Interviewer: A lone tryptophan lies among the strands and acidic side chains of this site on a GOLD domain-containing protein. The binder is an antibody Fv.

Target: MKKSERKLYLSPGVKRLSVTRFAKAELTFDVKIPNSYLEWEFETKSKDIGFGVYFKAHSVNKPKAIEIVPKQRIDTCFEPEAGVYRCEKPGTYILLFDNSYSWFYPKEIFYKTKINLPGEDGSEAIEPLA

Starting design: VH: QVQLLESGGGLVQPGGSLRLSCAASGFTIGTKIMSWVRQAPGKGLEWVSGIHQYNNQKYYADSVKGRFTISRDNSKNTLYLQMNSLRAEDTAVYYCARIKLGLDLGGILAYWGQGTLVTVSS VL: QSVLTQPPSASGTPGQRVTISCSGSSSIIEKRYISWYQQLPGTAPKLLIYKNDKRPSGVPDRFSGSKSGTSASLAISGLQSEDEADYYCSAFDRPSFSTVFGGGTKLTVL

A model of the two together, with the target as the first chain:
Amino acid sequence: MKKSERKLYLSPGVKRLSVTRFAKAELTFDVKIPNSYLEWEFETKSKDIGFGVYFKAHSVNKPKAIEIVPKQRIDTCFEPEAGVYRCEKPGTYILLFDNSYSWFYPKEIFYKTKINLPGEDGSEAIEPLA
Amino acid sequence: QVQLLESGGGLVQPGGSLRLSCAASGFTIGTKIMSWVRQAPGKGLEWVSGIHQYNNQKYYADSVKGRFTISRDNSKNTLYLQMNSLRAEDTAVYYCARIKLGLDLGGILAYWGQGTLVTVSS
Amino acid sequence: QSVLTQPPSASGTPGQRVTISCSGSSSIIEKRYISWYQQLPGTAPKLLIYKNDKRPSGVPDRFSGSKSGTSASLAISGLQSEDEADYYCSAFDRPSFSTVFGGGTKLTVL
């Protein structure tokens, strides 16, 4: 069996995010070019984490977040979770890491993200907004 | 162990229908990009259909659009390909495959089933 | 219409080095990662090369990939009889979430 042979934790450029018990954390990305591809890879140090993706349009004052990837608990014990989403509209895209269900355990998330232009693979890694 | 096991192939007349199944084990099918790839006898590989992770958006090659439907049942961890209005040129071995994503991978077909033969002949 | 073009066949003798080319538009070859798959007779394809030149665990180092301009290449050094197979180059197409395959190259070991 050849599950993931690489630990994301050891990958060059990997970032770290801690989510305390009963809490949520967000990574926010400003996407300017329509039909760009937001890509992610993440791995929990242990246990699982709730994960969803949301979108807020720039064209609306106080826009409501639209759920584009339904939140669900993800277990990365066998392999990192990786995904891609086509950002049809420019705006704010949010990766949500939800640990609000956890009574006892903080979660440590190792992650990498990238925006790819249509038809490209070698685009630079993108940093979330502070 | 990741395993993909196709079934449902067989002999069918032109205009007929078949449903292919792909039972997955060792991973949760609903969070992955899954695909069907076919290979006509003596010919190359042709991507047929895919289903996106999470929101189940579906994609089809132009050659099968409108005739084939990809779907999955997460409770059975099974991928399906419903093939309608079959034609002689649909004769092929059909492979179930999983795309493995990663920022350093660029999207690869890391896992393949053994294939199931569909023959469309009068 | 094939976006990736491969020669339909290639051959070599044991111990030799052979190369299999994969050509296409700069929008694919230059901009996207190229993968290679090996298909032994009667079996499903197997990933041989990813990210242009990387080998998954278990693939011998006599297989190597490279990319330059509008062409990608698979090289097999120290050719062995078990290398007789079909070889496909490939790229992932994000707009359709599909895999584009080259037409395939049948390698014969003489």

How should we read the mutants?

Designer: Every structure and binding effect is computed rather than measured, and could be mistaken. HC and LC mark the binder's heavy and light chains, each numbered sequentially; residues without either label are the target's.

Interviewer: HC Gln53 hydrogen-bonds to the backbone of Ala82 and Val84. Can you tell me whether glutamate in its place damages the interface?

Designer: Yes, predicted binding suffers greatly, so the starting design remains the current lead. No reliable pose emerges. Glutamate cannot donate hydrogen bonds as the amide does, and its charge probably sits badly near Glu81.

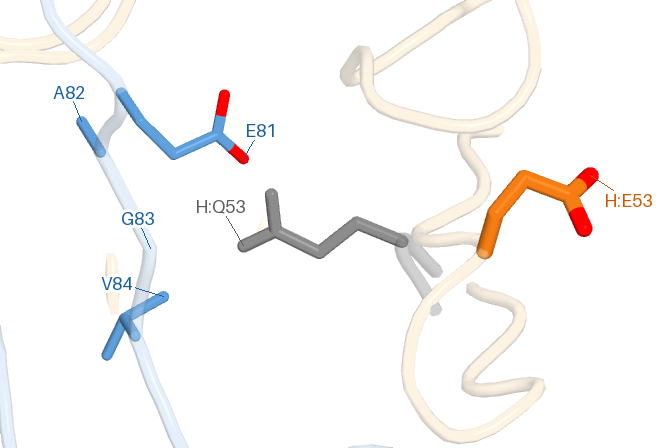
Glutamate (orange) in place of HC Gln53 (gray), with target residues Glu81 through Val84 in blue. These views use one predicted model apiece and draw its polar contacts as dashes; the text follows the consensus of the predictions, so the two can differ.

Interviewer: HC Tyr54 rests against Trp40 and Val69 and hydrogen-bonds to Glu81. True or false: leucine in its place would favor binding.

Designer: False; it is predicted to disfavor binding heavily, and is dropped. Leucine retains only the Val69 contact, suggesting that the ring's reach and its hydroxyl matter.

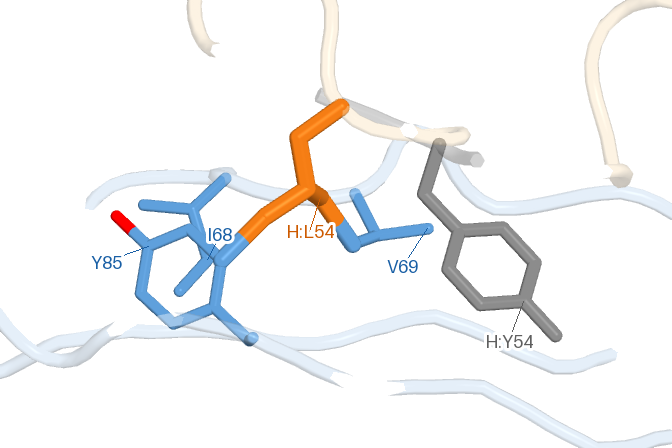
Leucine in place of HC Tyr54 near Ile68, Val69 and Tyr85, with the old binder overlaid on the new pose.

Interviewer: Take alanine in place of LC Ser57, which has no stable contact, and tyrosine in place of LC Phe97, which lies against Val84. Is affinity expected to increase?

Designer: No, little change is expected, and neither is kept. Tyrosine still covers Val84, while alanine only grazes Met1. Either aromatic ring seems to serve.

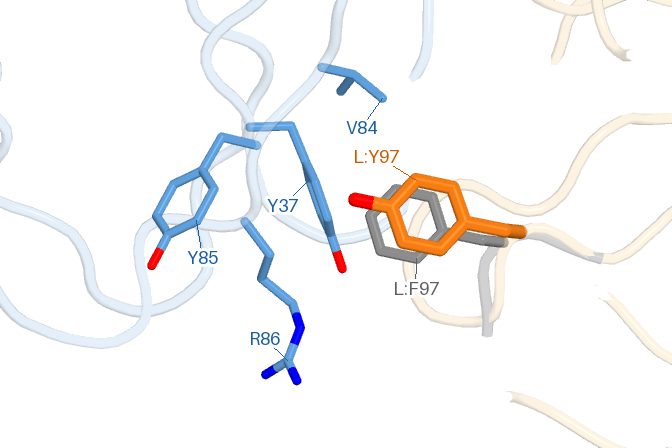
Tyrosine in place of LC Phe97, with Tyr37, Val84 and Arg86.

Interviewer: Consider arginine in place of HC Thr31, which brushes Gln72, Ile74 and Glu81, with threonine in place of HC Lys58, which has no lasting contact. Is this a weaker binder?

Designer: No, a stronger one by prediction, and it becomes the current lead. Arginine lies along Ile74, hydrogen-bonds to the Asp75 backbone and forms a salt bridge with Glu81, though some contacts loosen elsewhere. Positive charge plausibly suits this acidic patch, but this mutant cannot separate the two replacements.

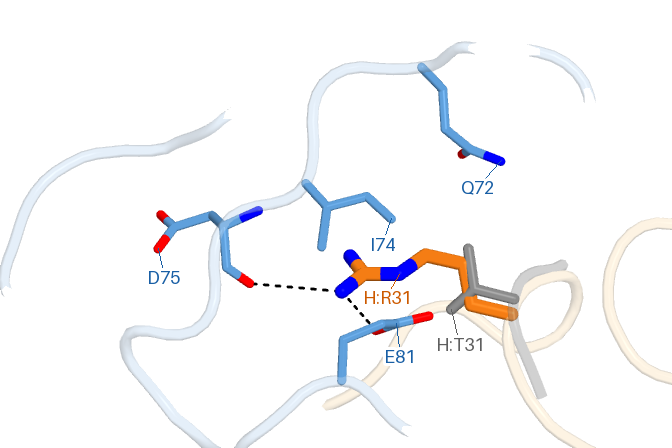
Arginine in place of HC Thr31, with Ile74, Asp75 and Glu81.

Interviewer: HC Gln53 bonds to the Ala82 and Val84 backbone and now rests on Gly83. Does leucine in its place, with isoleucine in place of the unengaged LC Ser27, damage the interface?

Designer: Yes, modelled binding suffers severely, and both are discarded. Leucine loses hold of the strand, and isoleucine merely skims Gly119. Together with the glutamate result, this suggests a need for glutamine's hydrogen-bonding amide.

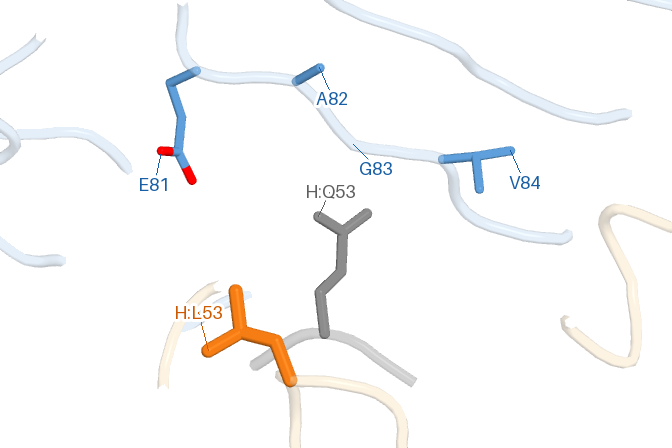
Leucine in place of HC Gln53, with Ala82, Gly83 and Val84.

Interviewer: HC Leu101 touches Gly83 and Val84. HC Leu103 nestles against Glu39, Trp40 and Lys112 through Lys114, its backbone bonded to Glu41. True or false: asparagine in place of the former and tyrosine in place of the latter would favor binding.

Designer: False; computed binding is about the same, so the current lead stands. Asparagine keeps Val84. Tyrosine keeps the backbone bond and Lys112 through Lys114, trading packing against Glu39 and Trp40 for Glu41. New contacts elsewhere, including a salt bridge from LC Arg32 to Asp121, may offset the losses.

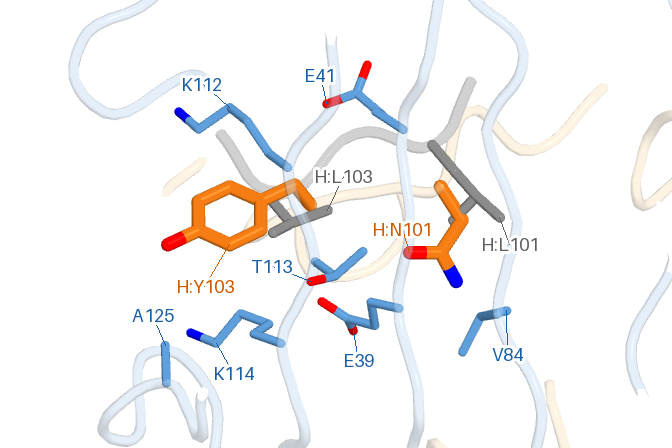
Asparagine in place of HC Leu101 and tyrosine in place of HC Leu103, with Glu41, Val84 and Lys112 through Lys114.

Interviewer: LC Arg94 leans on Tyr37 and forms salt bridges with Glu39 and Asp121. Is leucine in its place expected to increase affinity?

Designer: No, a decrease is expected, so arginine stays. Leucine meets Tyr37 and Asn116 but cannot pair with the carboxylates, which probably explains the loss.

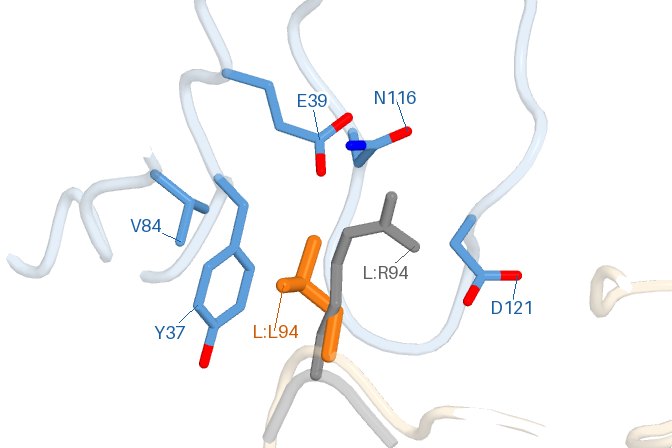
Leucine in place of LC Arg94, with Tyr37, Glu39, Asn116 and Asp121.

Interviewer: LC Lys31 sits against Glu120. Does asparagine in its place make a weaker binder?

Designer: No, predicted binding is essentially unchanged, and the current lead keeps lysine. Asparagine still meets Glu120, and its backbone bonds to that of Asp121, so the positive charge appears dispensable.

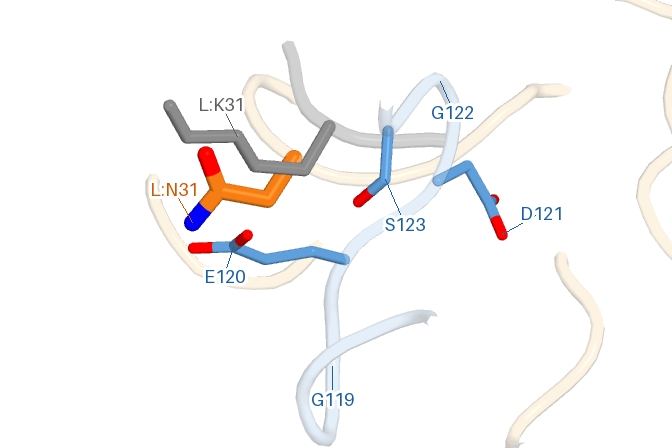
Asparagine in place of LC Lys31, with Glu120 and Asp121.

Interviewer: HC Arg31 engages Ile74, Asp75 and Glu81. Would putting threonine back in its place damage the interface?

Designer: No, binding is predicted to hold, though arginine is carried forward. Threonine again only brushes Gln72, Ile74 and Glu81, so arginine's contacts seem worth less than they look. HC Thr58 may have contributed to the earlier gain, but no contact explains how.

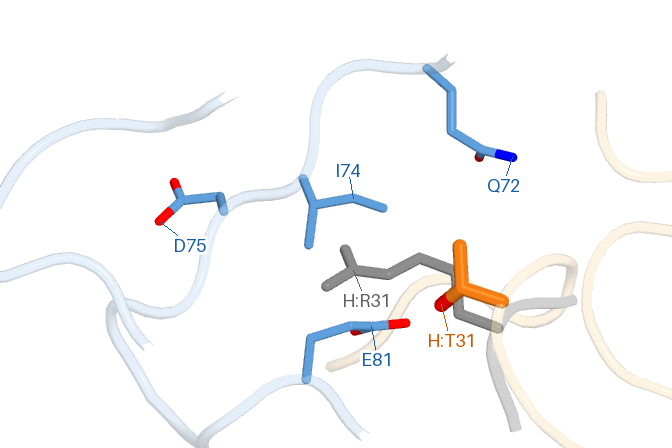
Threonine in place of HC Arg31, with Gln72, Ile74, Asp75 and Glu81.

Interviewer: HC Lys32 forms salt bridges with Glu79 and Glu81, while LC Arg32 grazes Gly119 and Asp121. True or false: tyrosine in place of the lysine and glutamate in place of the arginine would favor binding.

Designer: False; the prediction is weaker binding, and neither is kept. Tyrosine offers just a hydrogen bond to Glu79, glutamate hardly reaches Asp121, and LC Arg94 loses its bridge to that aspartate. Both replacements remove positive charge near acidic residues, so either could be responsible.

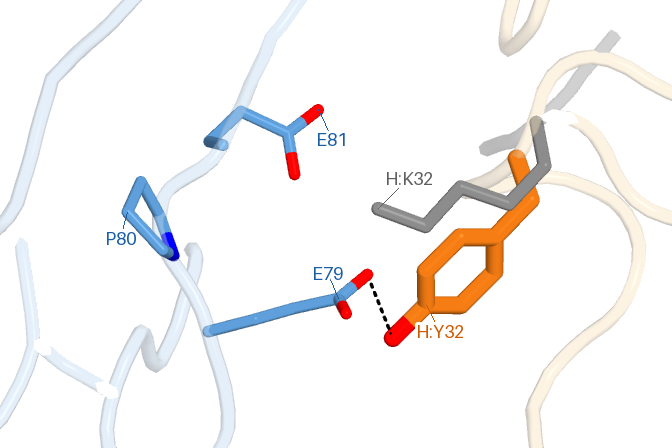
Tyrosine in place of HC Lys32, with Glu79, Pro80 and Glu81.

Interviewer: HC Leu103 fits against Glu39, Trp40 and Lys112 through Lys114, with a backbone bond to Glu41. Is isoleucine in its place expected to increase affinity?

Designer: Yes, an increase is expected, and this mutant becomes the current lead. Isoleucine has the same partners, so the contacts don't explain the gain. Its branching near the backbone favors an extended conformation, which might suit pairing with the target's strand.

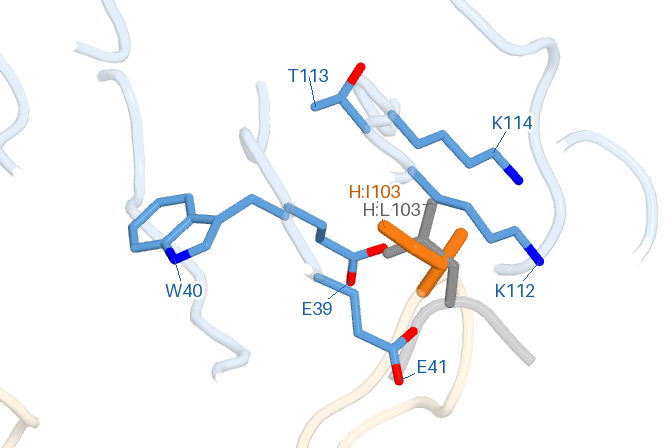
Isoleucine in place of HC Leu103, with Glu39 through Glu41 and Lys112 through Lys114.

Interviewer: Take arginine in place of HC Phe27, which skims Glu79, and histidine in place of LC Arg32, now resting on Gly119. Do they weaken the binder?

Designer: Yes, it is computed to be weaker, and both are dropped. Arginine lies against Phe78 and forms a salt bridge with Glu79, while histidine scarcely meets Gly119 and Asp121. The cost could come from the looser light-chain contact, or from losing a phenylalanine that may support its own loop.

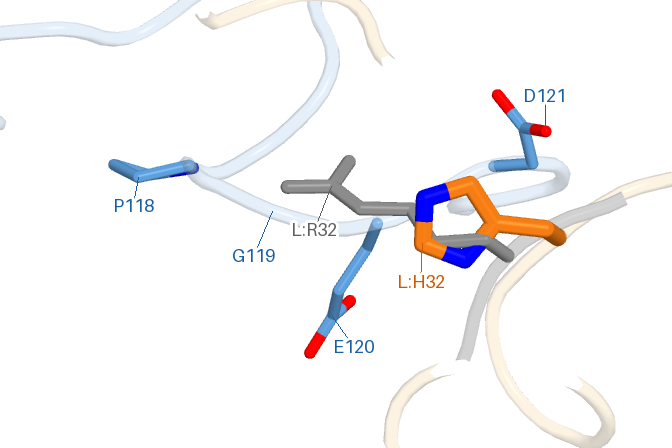
Histidine in place of LC Arg32, with Pro118 through Asp121.

Interviewer: HC Arg31 bonds to Asp75 and Glu81, and HC His52 hydrogen-bonds to the Val84 backbone. Do threonine in place of the arginine and aspartate in place of the histidine damage the interface?

Designer: Yes, predicted binding suffers greatly, so the current lead stands. The pose shifts, aspartate finds no stable partner, threonine just grazes Gln72, and HC Lys32 loses its bridge to Glu79. Threonine was tolerated earlier, making aspartate the likelier cause: it brings negative charge to an acidic surface and cannot donate a hydrogen bond.

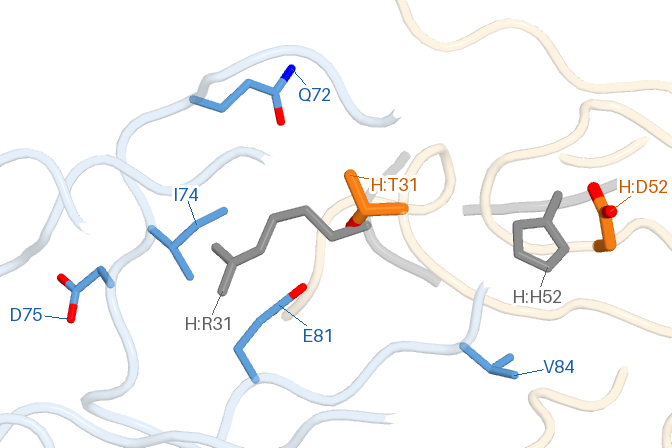
Threonine in place of HC Arg31 and aspartate in place of HC His52, with Gln72, Asp75, Glu81 and Val84.

Interviewer: HC Asn55 brushes Ile68, and LC Tyr33 holds Asp121 through packing and a backbone hydrogen bond. Should methionine in place of the asparagine and valine in place of the tyrosine increase affinity?

Designer: No, a decrease is expected, and neither is adopted. Methionine reaches Tyr85, but valine nearly lets go of Asp121. That loss may outweigh the new packing, although neither replacement is isolated.

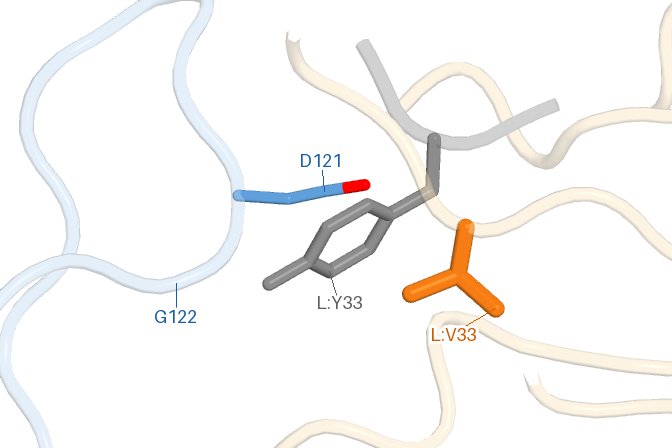
Valine in place of LC Tyr33, with Asp121 and Gly122.

Interviewer: Which design comes out best overall?

Designer: The one with arginine in place of HC Thr31, threonine in place of HC Lys58 and isoleucine in place of HC Leu103. It is predicted to bind far better than the start, with a confidently modelled interface.

Final design: VH: QVQLLESGGGLVQPGGSLRLSCAASGFTIGRKIMSWVRQAPGKGLEWVSGIHQYNNQTYYADSVKGRFTISRDNSKNTLYLQMNSLRAEDTAVYYCARIKLGIDLGGILAYWGQGTLVTVSS VL: QSVLTQPPSASGTPGQRVTISCSGSSSIIEKRYISWYQQLPGTAPKLLIYKNDKRPSGVPDRFSGSKSGTSASLAISGLQSEDEADYYCSAFDRPSFSTVFGGGTKLTVL

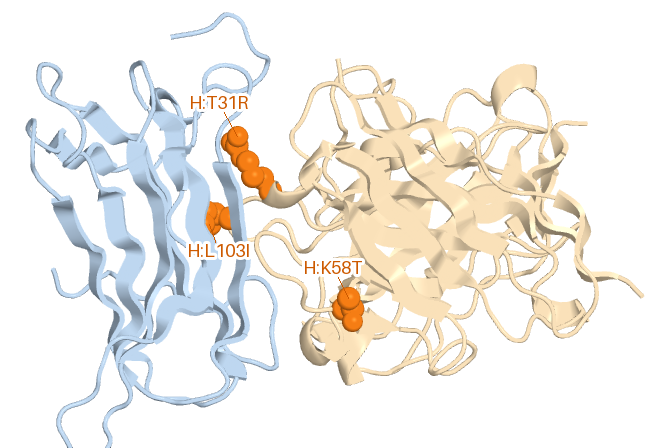
The whole final complex, with the target pale blue, the binder pale orange and side chains that differ from the start as orange spheres.

Interviewer: What does this target want from a binder?

Designer: The predictions favor hydrogen-bond donors, HC His52 and HC Gln53, against the backbone from Ala82 to Val84, with the ring and hydroxyl of HC Tyr54 spanning Val69 and Glu81. Beside Trp40 they favor a branched hydrophobic side chain at HC 103, isoleucine over leucine. They also favor positive charge at LC Arg94, facing Glu39 and Asp121. Paired replacements suggest, less firmly, keeping HC Lys32, LC Arg32 and LC Tyr33.

HC 31, LC 31 and LC 97 appear to have some latitude. The things to avoid are acidic side chains beside the Ala82 to Val84 strand, and purely hydrophobic ones where a central hydrogen bond or salt bridge would be lost.